Replacements in a nanobody against an Immunity protein 63 domain-containing protein

The target is the Immunity protein 63 domain-containing protein from Chryseotalea sp. WA131a: MPTLNPDDLQKRLVTKLRKVNGDIELLPEINHSNDFAKPFIELDGHGYNYVCRERGEEIFRKMPFDIDELLYEVFDNLTFEMATKWEVQNRKENEDFRLQLFAKQVDLMTTINADFGQRINNKLQRILKFQPLTS

The starting nanobody, numbered sequentially along its chain: QVQLQESGGGSVQAGGSLRLSCVASGSKFRINSTDWYRQAPGKQRELVAGITSDGTTNYGDFVKGRFTISRDNAKNTVYLQMDSLKPEDTAVYYCAALTLPYDGRPARYWGHGTQVTVSS

Here is the predicted structure of the unmutated complex.
């Protein structure tokens, strides 16, 4: 499958971000790498790459098979950032902060795409199995 | 894996100031947010302040403008400037960090704590 051109990819990203009223500045740059820990997208002959680098270290590189998987990875990251900011602003002092944060991220992902919501919820529930909530 | 180390605690008279530092180390990590908590003997842990990687802050109600959280990205350090200290601020202060979701998982890490003692 050929990759989308950068303009069409940008339109897809903007469309999904608008569903959750996200700040346009949260979007990854396309074909513009950085080294300050903001994930970015590279389009090359192998397809899509979703990359994060910081201080000369590649934190991750993901190679989604298609546009839907790329969008999932991008919005997993963006909704986590949004949920973190929201949770810090709405923190309940007597509660494990992950309760509100994870619930908010699931809500954001579900608003973007119902399958994204299910997938992220499953991921977050597995995390909580390893590191249970503290009350 | 991320390790957090607090420093800057100590003893001070009421009305004084202290600056706590929380230094993060490790590899293949990105910190999404850092918080300061405190716990006095026999009391529940309570939030003092939090800061996100983009600089959004939150403070516990008891802070009332006396404390300021800040970060220095170059040093991978988060600070808590504590002014107008009161005996009620006596506690062990802990930093905690939330890492970003990578192929690993969002995870929360805690420091070992630093004692703050405020005498009247």
């Amino acid at each position: 499958m050929p990759t989308l051109n950068p303009d069409d990819l940008q339109k897809r990203l903007v469309t999904k971000l608008r569903k959750v009223n996200g700040d346009i500045e949260l979007l990854p740059e396309i074909n513009h790498s950085n080294d300050f820990a903001k994930p970015f997208i590279e389009l090359d002959g192998h397809g899509y790459n979703y990359v994060c680098r910081e201080r000369g270290e590649e934190i991750f590189r993901k190679m989604p098979f298609d546009i839907d998987e790329l969008l999932y990875e991008v919005f997993d990251n963006l909704t986590f950032e949004m949920a973190t900011k929201w949770e810090v602003q709405n923190r309940k002092e007597n509660e494990d902060f992950r309760l509100q944060l994870f619930a908010k991220q699931v809500d954001l992902m579900t608003t973007i795409n119902a399958d994204f919501g299910q997938r992220i919820n499953n991921k977050l529930q597995r995390i909580l199995k390893f590191q249970p909530l503290t009350s | 894996q991320v390790q957090l180390q607090e420093s800057g605690g100590g003893s001070v008279q009421a009305g004084g100031s202290l600056r706590l530092s929380c230094v993060a180390s490790g590899s293949k990590f990105r910190i999404n947010s850092t918080d300061w908590y405190r716990q006095a003997p026999g009391k529940q842990r309570e939030l003092v302040a939090g800061i996100t990687s983009d600089g959004t802050t939150n403070y516990g109600d008891f802070v009332k403008g006396r404390f300021t959280i800040s970060r220095d990205n170059a040093k991978n350090t988060v600070y808590l400037q504590m002014d107008s200290l009161k005996p009620e601020d006596t506690a062990v202060y802990y930093c905690a960090a939330l890492t970003l979701p990578y192929d690993g998982r969002p995870a929360r890490y805690w420091g070992h704590g630093t004692q703050v003692t405020v005498s009247s």

All structures and binding outcomes here are computed predictions, with no experiment behind them.

After S33E in CDR1, does predicted binding go down? Result: yes, it does. The binder's Ser33 only grazes the target's Thr84, and with glutamate the model cannot place the nanobody reliably. A longer, charged side chain may fit poorly here. The starting design remains the running best.

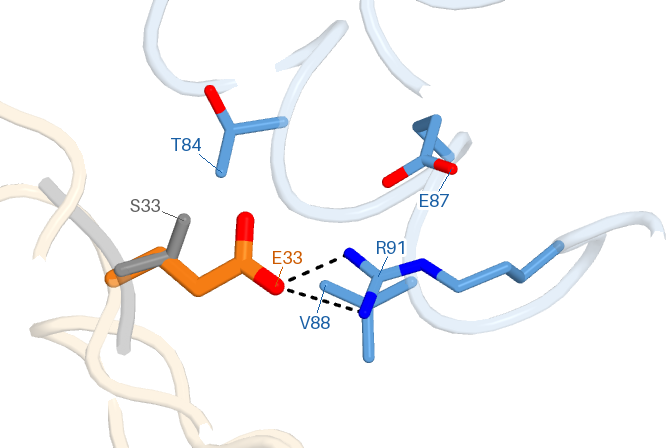
S33E near the target's Thr84, Glu87, Val88 and Arg91, with the old side chain gray, the new one orange and target residues blue. Dashes in these pictures mark polar contacts in a single prediction; only those that persist from model to model count as bonds in the text.

Does D35L, also in CDR1, make the binder less effective? Result: yes, it is predicted to be less effective. Asp35 forms a salt bridge with the target's Arg91, which leucine cannot do. The mutant's position becomes uncertain, suggesting that this charge pair helps anchor it.

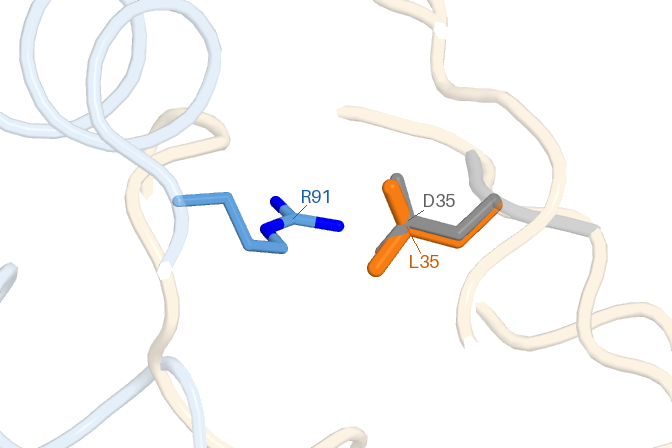
D35L, laid onto the earlier design's pose, beside the target's Arg91.

Would T52I in CDR2 be worth keeping? Result: no, predicted binding declines. Thr52 rests against the target's helical Thr84 and Val88. Isoleucine might seem a good partner for valine, but no dependable binding arrangement emerges, perhaps because it is too large.

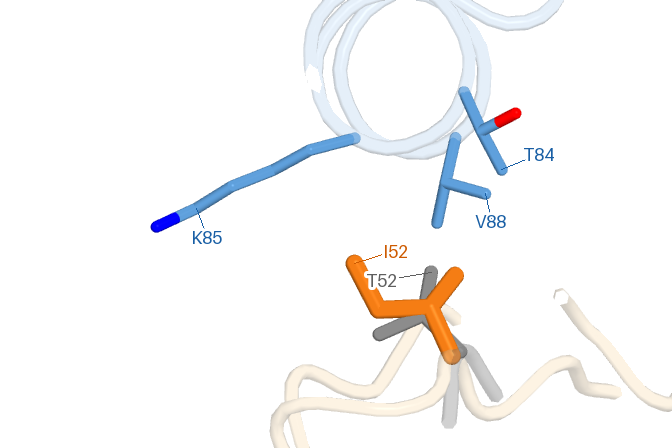
T52I with the target's Thr84, Lys85 and Val88.

Does modelled binding fall after N32W in CDR1? Result: yes, it falls. Asn32 lies against the target's Phe80 and Thr84 and hydrogen-bonds to the threonine. Tryptophan leaves the docking in doubt, probably by crowding this helix.

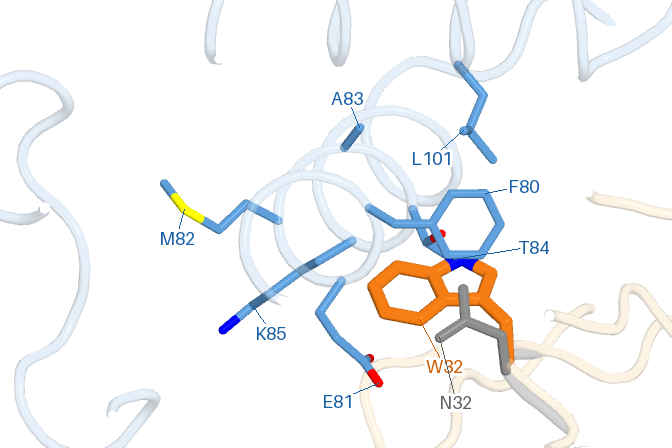
N32W, overlaid on the earlier design's pose, near the target's Phe80, Thr84 and Leu101.

Does R108L in CDR3 leave the binder less effective? Result: no, it is predicted to be far more effective. Arg108 touches the target's Phe97. Leucine keeps that contact, adds packing against Arg98 and makes a backbone hydrogen bond with Gln131. The binder's Asp61 and Gly104 also gain backbone hydrogen bonds with the target's Glu93 and Lys123, respectively, while its Pro101 leaves the target's Phe80. A compact hydrophobic group plausibly suits a site where arginine would face another positive charge. This mutant becomes the running best.

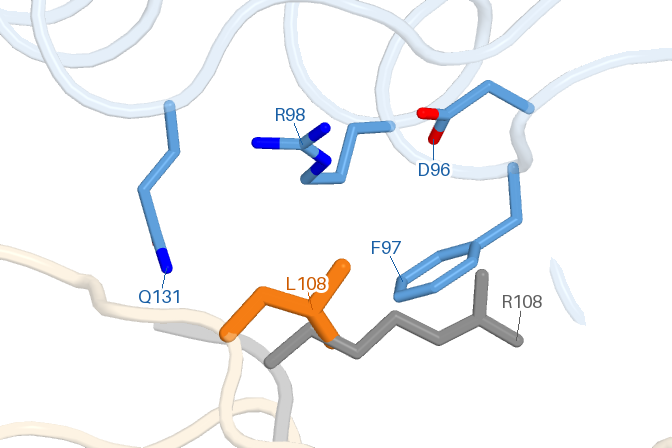
R108L with the target's Asp96, Phe97, Arg98 and Gln131.

Would S33N/L108F be worth adopting? Result: no, predicted binding declines sharply. The running best brushes the target's Thr84 with Ser33 and meets Phe97, Arg98 and Gln131 with Leu108. The mutant has no trustworthy placement. Both side chains grow, and either could be responsible.

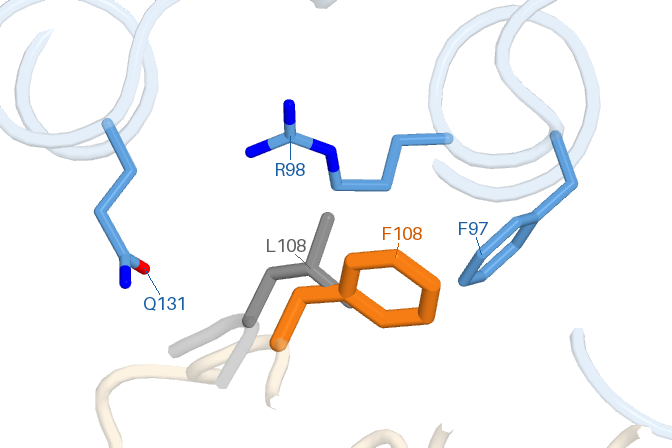
L108F near the target's Phe97, Arg98 and Gln131.

After Y102F in CDR3, does predicted binding drop? Result: no, it stays about level. Tyr102 skims the target's strand residues Ile59 and Phe60, and phenylalanine sits more fully against them. The binder's Ala74 also gains a backbone hydrogen bond with the target's Arg55. The hydroxyl seems dispensable, but removing it brings no clear benefit, so tyrosine stays.

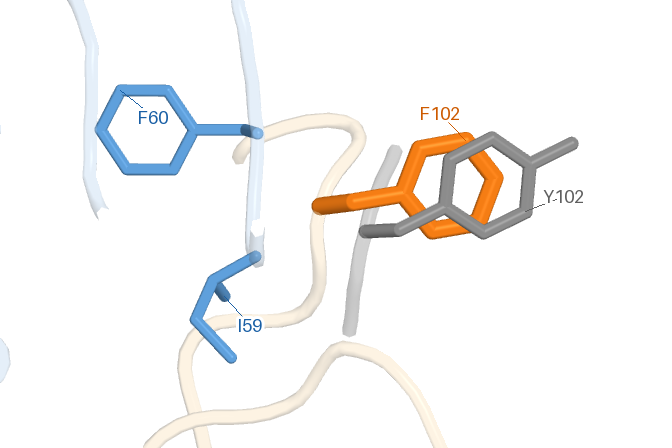
Y102F beside the target's Ile59 and Phe60.

Does L100K in CDR3 weaken the binder? Result: no, it is predicted to bind better. Leu100 packs against the target's Phe80, whereas lysine hardly reaches it, so the contacts do not explain the gain. Lys100 joins the running best.

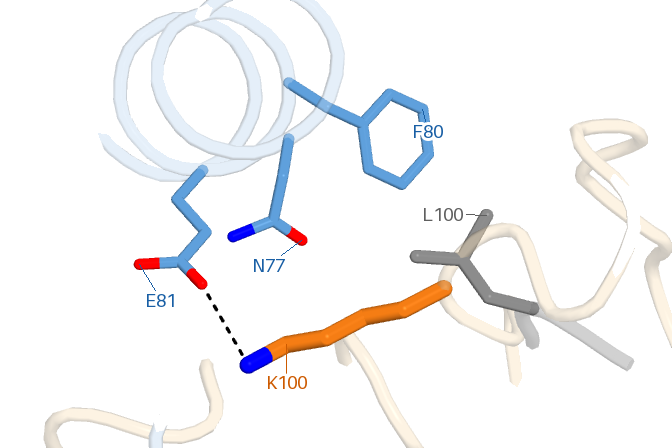
L100K with the target's Asn77, Phe80 and Glu81.

Is G104N, further along CDR3, worth keeping? Result: yes, modelled binding improves. Asparagine preserves glycine's backbone hydrogen bond with the target's Lys123 and adds packing against Lys62. The binder's Lys100 now forms a salt bridge with the target's Asp76, and its Arg30 meets the target's Cys52, although Asn32 loses its hydrogen bond to Thr84. A polar side chain may help settle the loop on this charged surface. The replacement is carried forward.

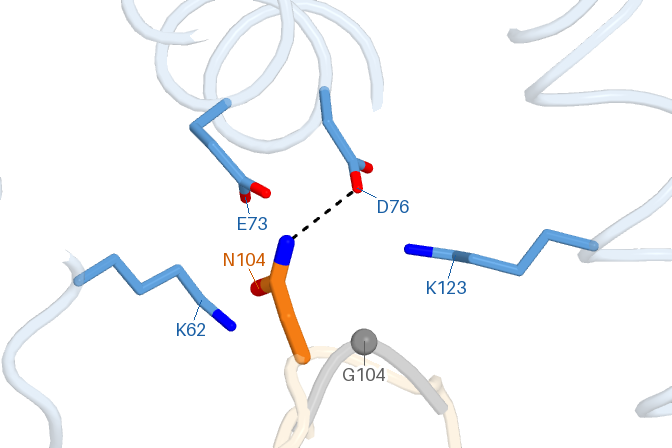
G104N among the target's Lys62, Glu73, Asp76 and Lys123.

Does predicted binding go down after L98P in CDR3? Result: yes, steeply. Leu98 contacts the target's aromatic Phe80 and Phe97, and with proline the model finds no convincing complex. Proline has less reach and restricts the backbone, so it may disturb both packing and loop shape.

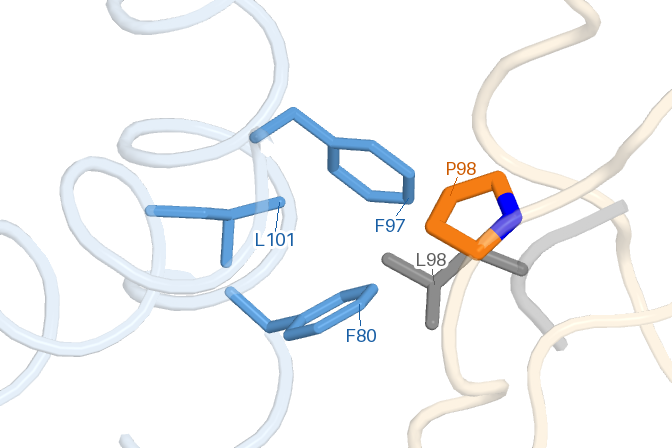
L98P near the target's Phe80, Phe97 and Leu101.

Does S27K/L98F make the binder less effective? Result: yes, it is expected to bind less well. In CDR1, Ser27 grazes the target's Glu57, while lysine finds no lasting partner. Phe98 keeps leucine's contacts and adds the target's Arg98, Leu101 and Phe102, but the binder's Arg30 and Asn104 lose their packing against Cys52 and Lys62. The ring may shift the binder, though this pair alone cannot show which replacement is costly.

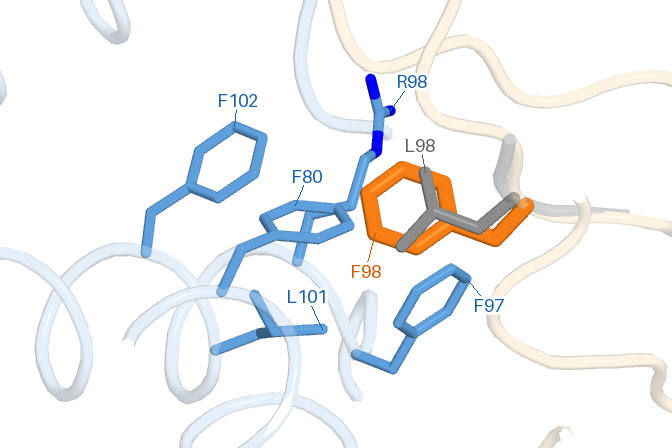
L98F with the target's Phe80, Phe97, Arg98, Leu101 and Phe102.

Would S27Y/R30Y, both in CDR1, be worth adopting? Result: no, predicted binding declines. Tyr27 makes no persistent contact. Arg30 touches the target's Cys52 and hydrogen-bonds to Asn77, whereas Tyr30 meets only Ala37. The binder's Asn32 and Pro101 recover contacts with the target's Thr84 and Phe80, but Lys28 loses its backbone hydrogen bond with Glu57, and Lys100 parts from Asp76 and Phe80. Losing arginine's polar reach may matter, though its effect is not isolated.

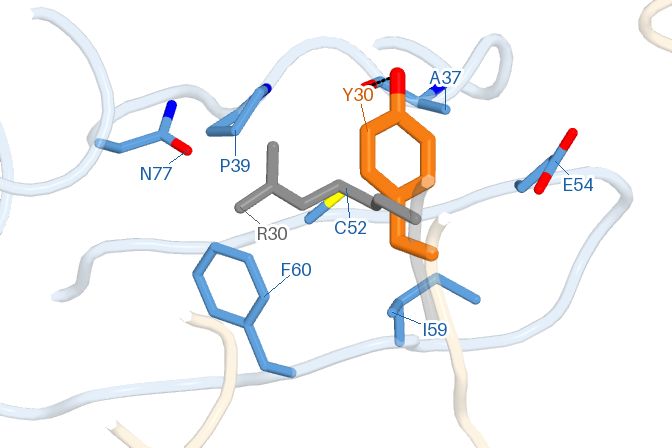
R30Y near the target's Ala37, Pro39, Cys52 and Asn77.

After D35E/L108E, does modelled binding fall? Result: yes, by a large margin. The binder's position can no longer be established. Glu35 keeps the charge that pairs with the target's Arg91 but lengthens the side chain, while Glu108 puts a charge where leucine meets the target's Phe97 and Arg98. Either could upset the fit.

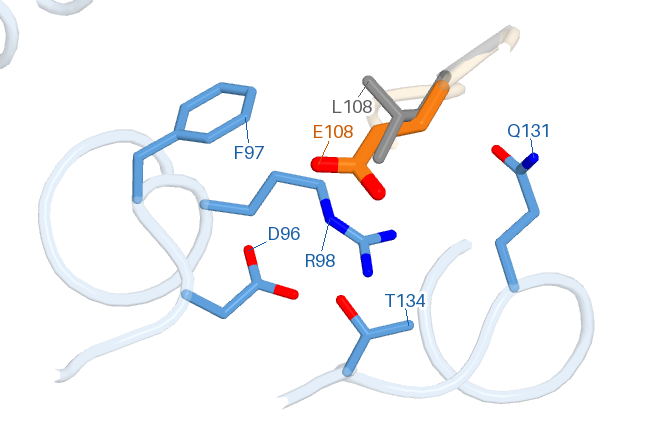
L108E, laid onto the earlier design's pose, near the target's Asp96, Phe97, Arg98 and Gln131.

Does P101A/A107L in CDR3 render the binder less effective? Result: no, it is predicted to be more effective. Neither proline nor alanine at 101 holds a contact here. Ala107 just brushes the target's Gln131, whereas leucine lies against Ile127, Phe130 and Gln131. The binder's Lys100 gains a hydrogen bond to the target's Asn77, and Tyr102 a backbone one with Lys62, which Asn104 stops touching. Added hydrophobic packing is a plausible cause, but a freer backbone at 101 could contribute. Both replacements enter the running best.

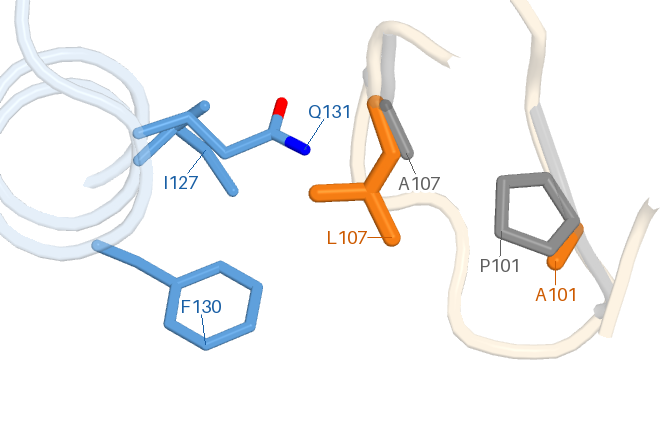
P101A/A107L with the target's Ile127, Phe130 and Gln131.

Would L108I be worth keeping? Result: not especially, as predicted binding barely changes. Isoleucine reproduces leucine's packing against the target's Phe97 and Arg98 and its backbone hydrogen bond with Gln131. The site apparently accepts either shape, and leucine stays.

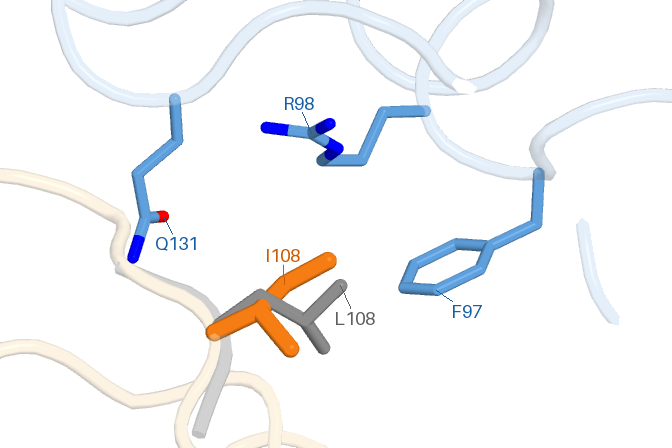
L108I beside the target's Phe97, Arg98 and Gln131.

Does predicted binding go down after S27K alone? Result: no, it holds about level. Like serine, lysine only skims the target's Glu57, so opposite charges bring no evident reward. This points to L98F as the likelier cost in S27K/L98F, although the running best has since changed. Serine stays.

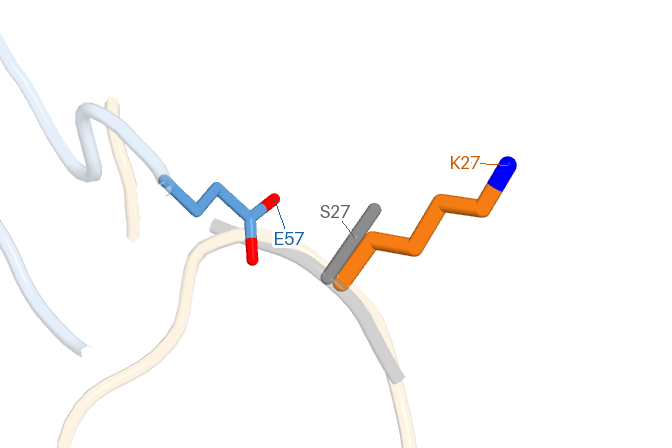
S27K near the target's Glu57.

Does the reversal K100L make the binder less effective? Result: no, it is predicted to be about equally effective. Leucine keeps the contact with the target's Phe80 but gives up the salt bridge with Asp76 and the hydrogen bond to Asn77. It also removes a positive charge near the target's Lys123, which may offset those losses. The binder's Lys28 gains a hydrogen bond to the target's Glu58 backbone, while Thr56 and Tyr102 lose contacts. Lysine stays, though its earlier advantage seems to depend on context.

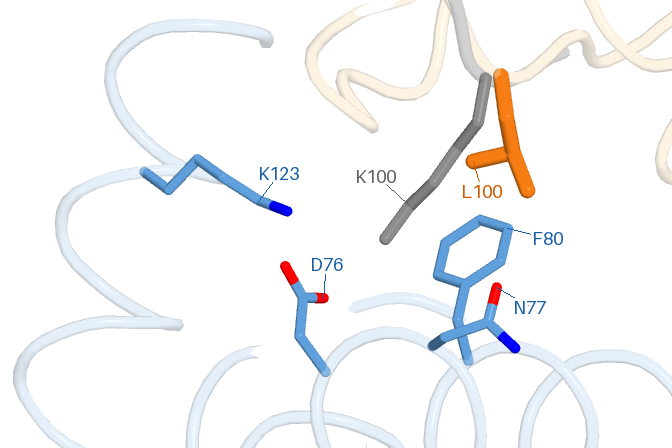
K100L with the target's Asp76, Asn77, Phe80 and Lys123.

If L107P were adopted, would it be worth keeping? Result: no, modelled binding declines. Proline retains the target's Ile127 but loses Phe130 and Gln131. The binder's Arg30 picks up the target's Ala37 and Pro39, but Asn104 loses its hydrogen bonds with Asp76 and Lys123, and Lys100 its bond to Asn77. Leucine's reach and less constrained backbone both appear useful.

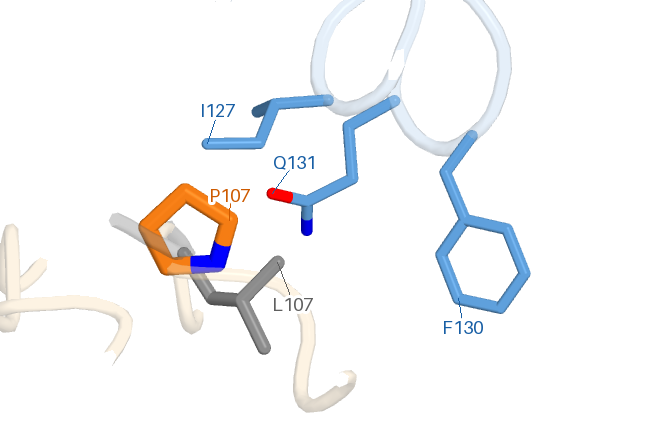
L107P beside the target's Ile127, Phe130 and Gln131.

The best design overall carries L100K/P101A/G104N/A107L/R108L, all in CDR3. It has a confidently modelled interface and is predicted to bind far better than the start: QVQLQESGGGSVQAGGSLRLSCVASGSKFRINSTDWYRQAPGKQRELVAGITSDGTTNYGDFVKGRFTISRDNAKNTVYLQMDSLKPEDTAVYYCAALTKAYDNRPLLYWGHGTQVTVSS

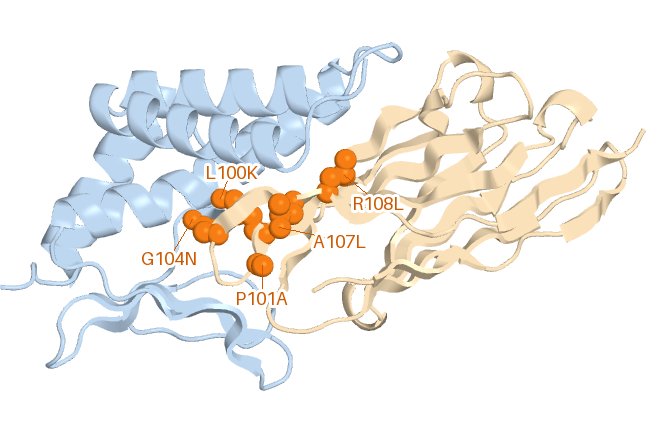
The final complex, with the target pale blue, the binder pale orange and side chains that differ from the start as orange spheres.

What does this target want from a binder? The predictions favor aliphatic side chains in CDR3 against its hydrophobic helical surface: Leu98 on the target's Phe80 and Phe97, Pro106 on Phe80, Phe102 and Ile127, and Leu107 on Ile127 and Phe130. At 108, site of the largest predicted gain, they favor leucine or isoleucine against the target's Phe97 and Arg98.

Around that core, they favor polar partners: the binder's Asp35 for the target's Arg91, and Asn104, which in the final model hydrogen-bonds to the target's Glu73 and Asp76. The binder's Arg30 reaches the target's Asn77, and its Asp54, never varied, pairs with Lys85. There is latitude for serine or lysine at binder position 27, lysine or leucine at 100, and tyrosine or phenylalanine at 102.

The predictions argue against enlarging the binder's Asn32, Ser33 or Thr52 beside the target's Thr84, removing the charge at 35, placing proline at 98 or 107, or restoring arginine at 108. Aromatic rings at 30, 98 and 108, and glutamate at 35 or 108, are also suspect, though each was tried only alongside another replacement.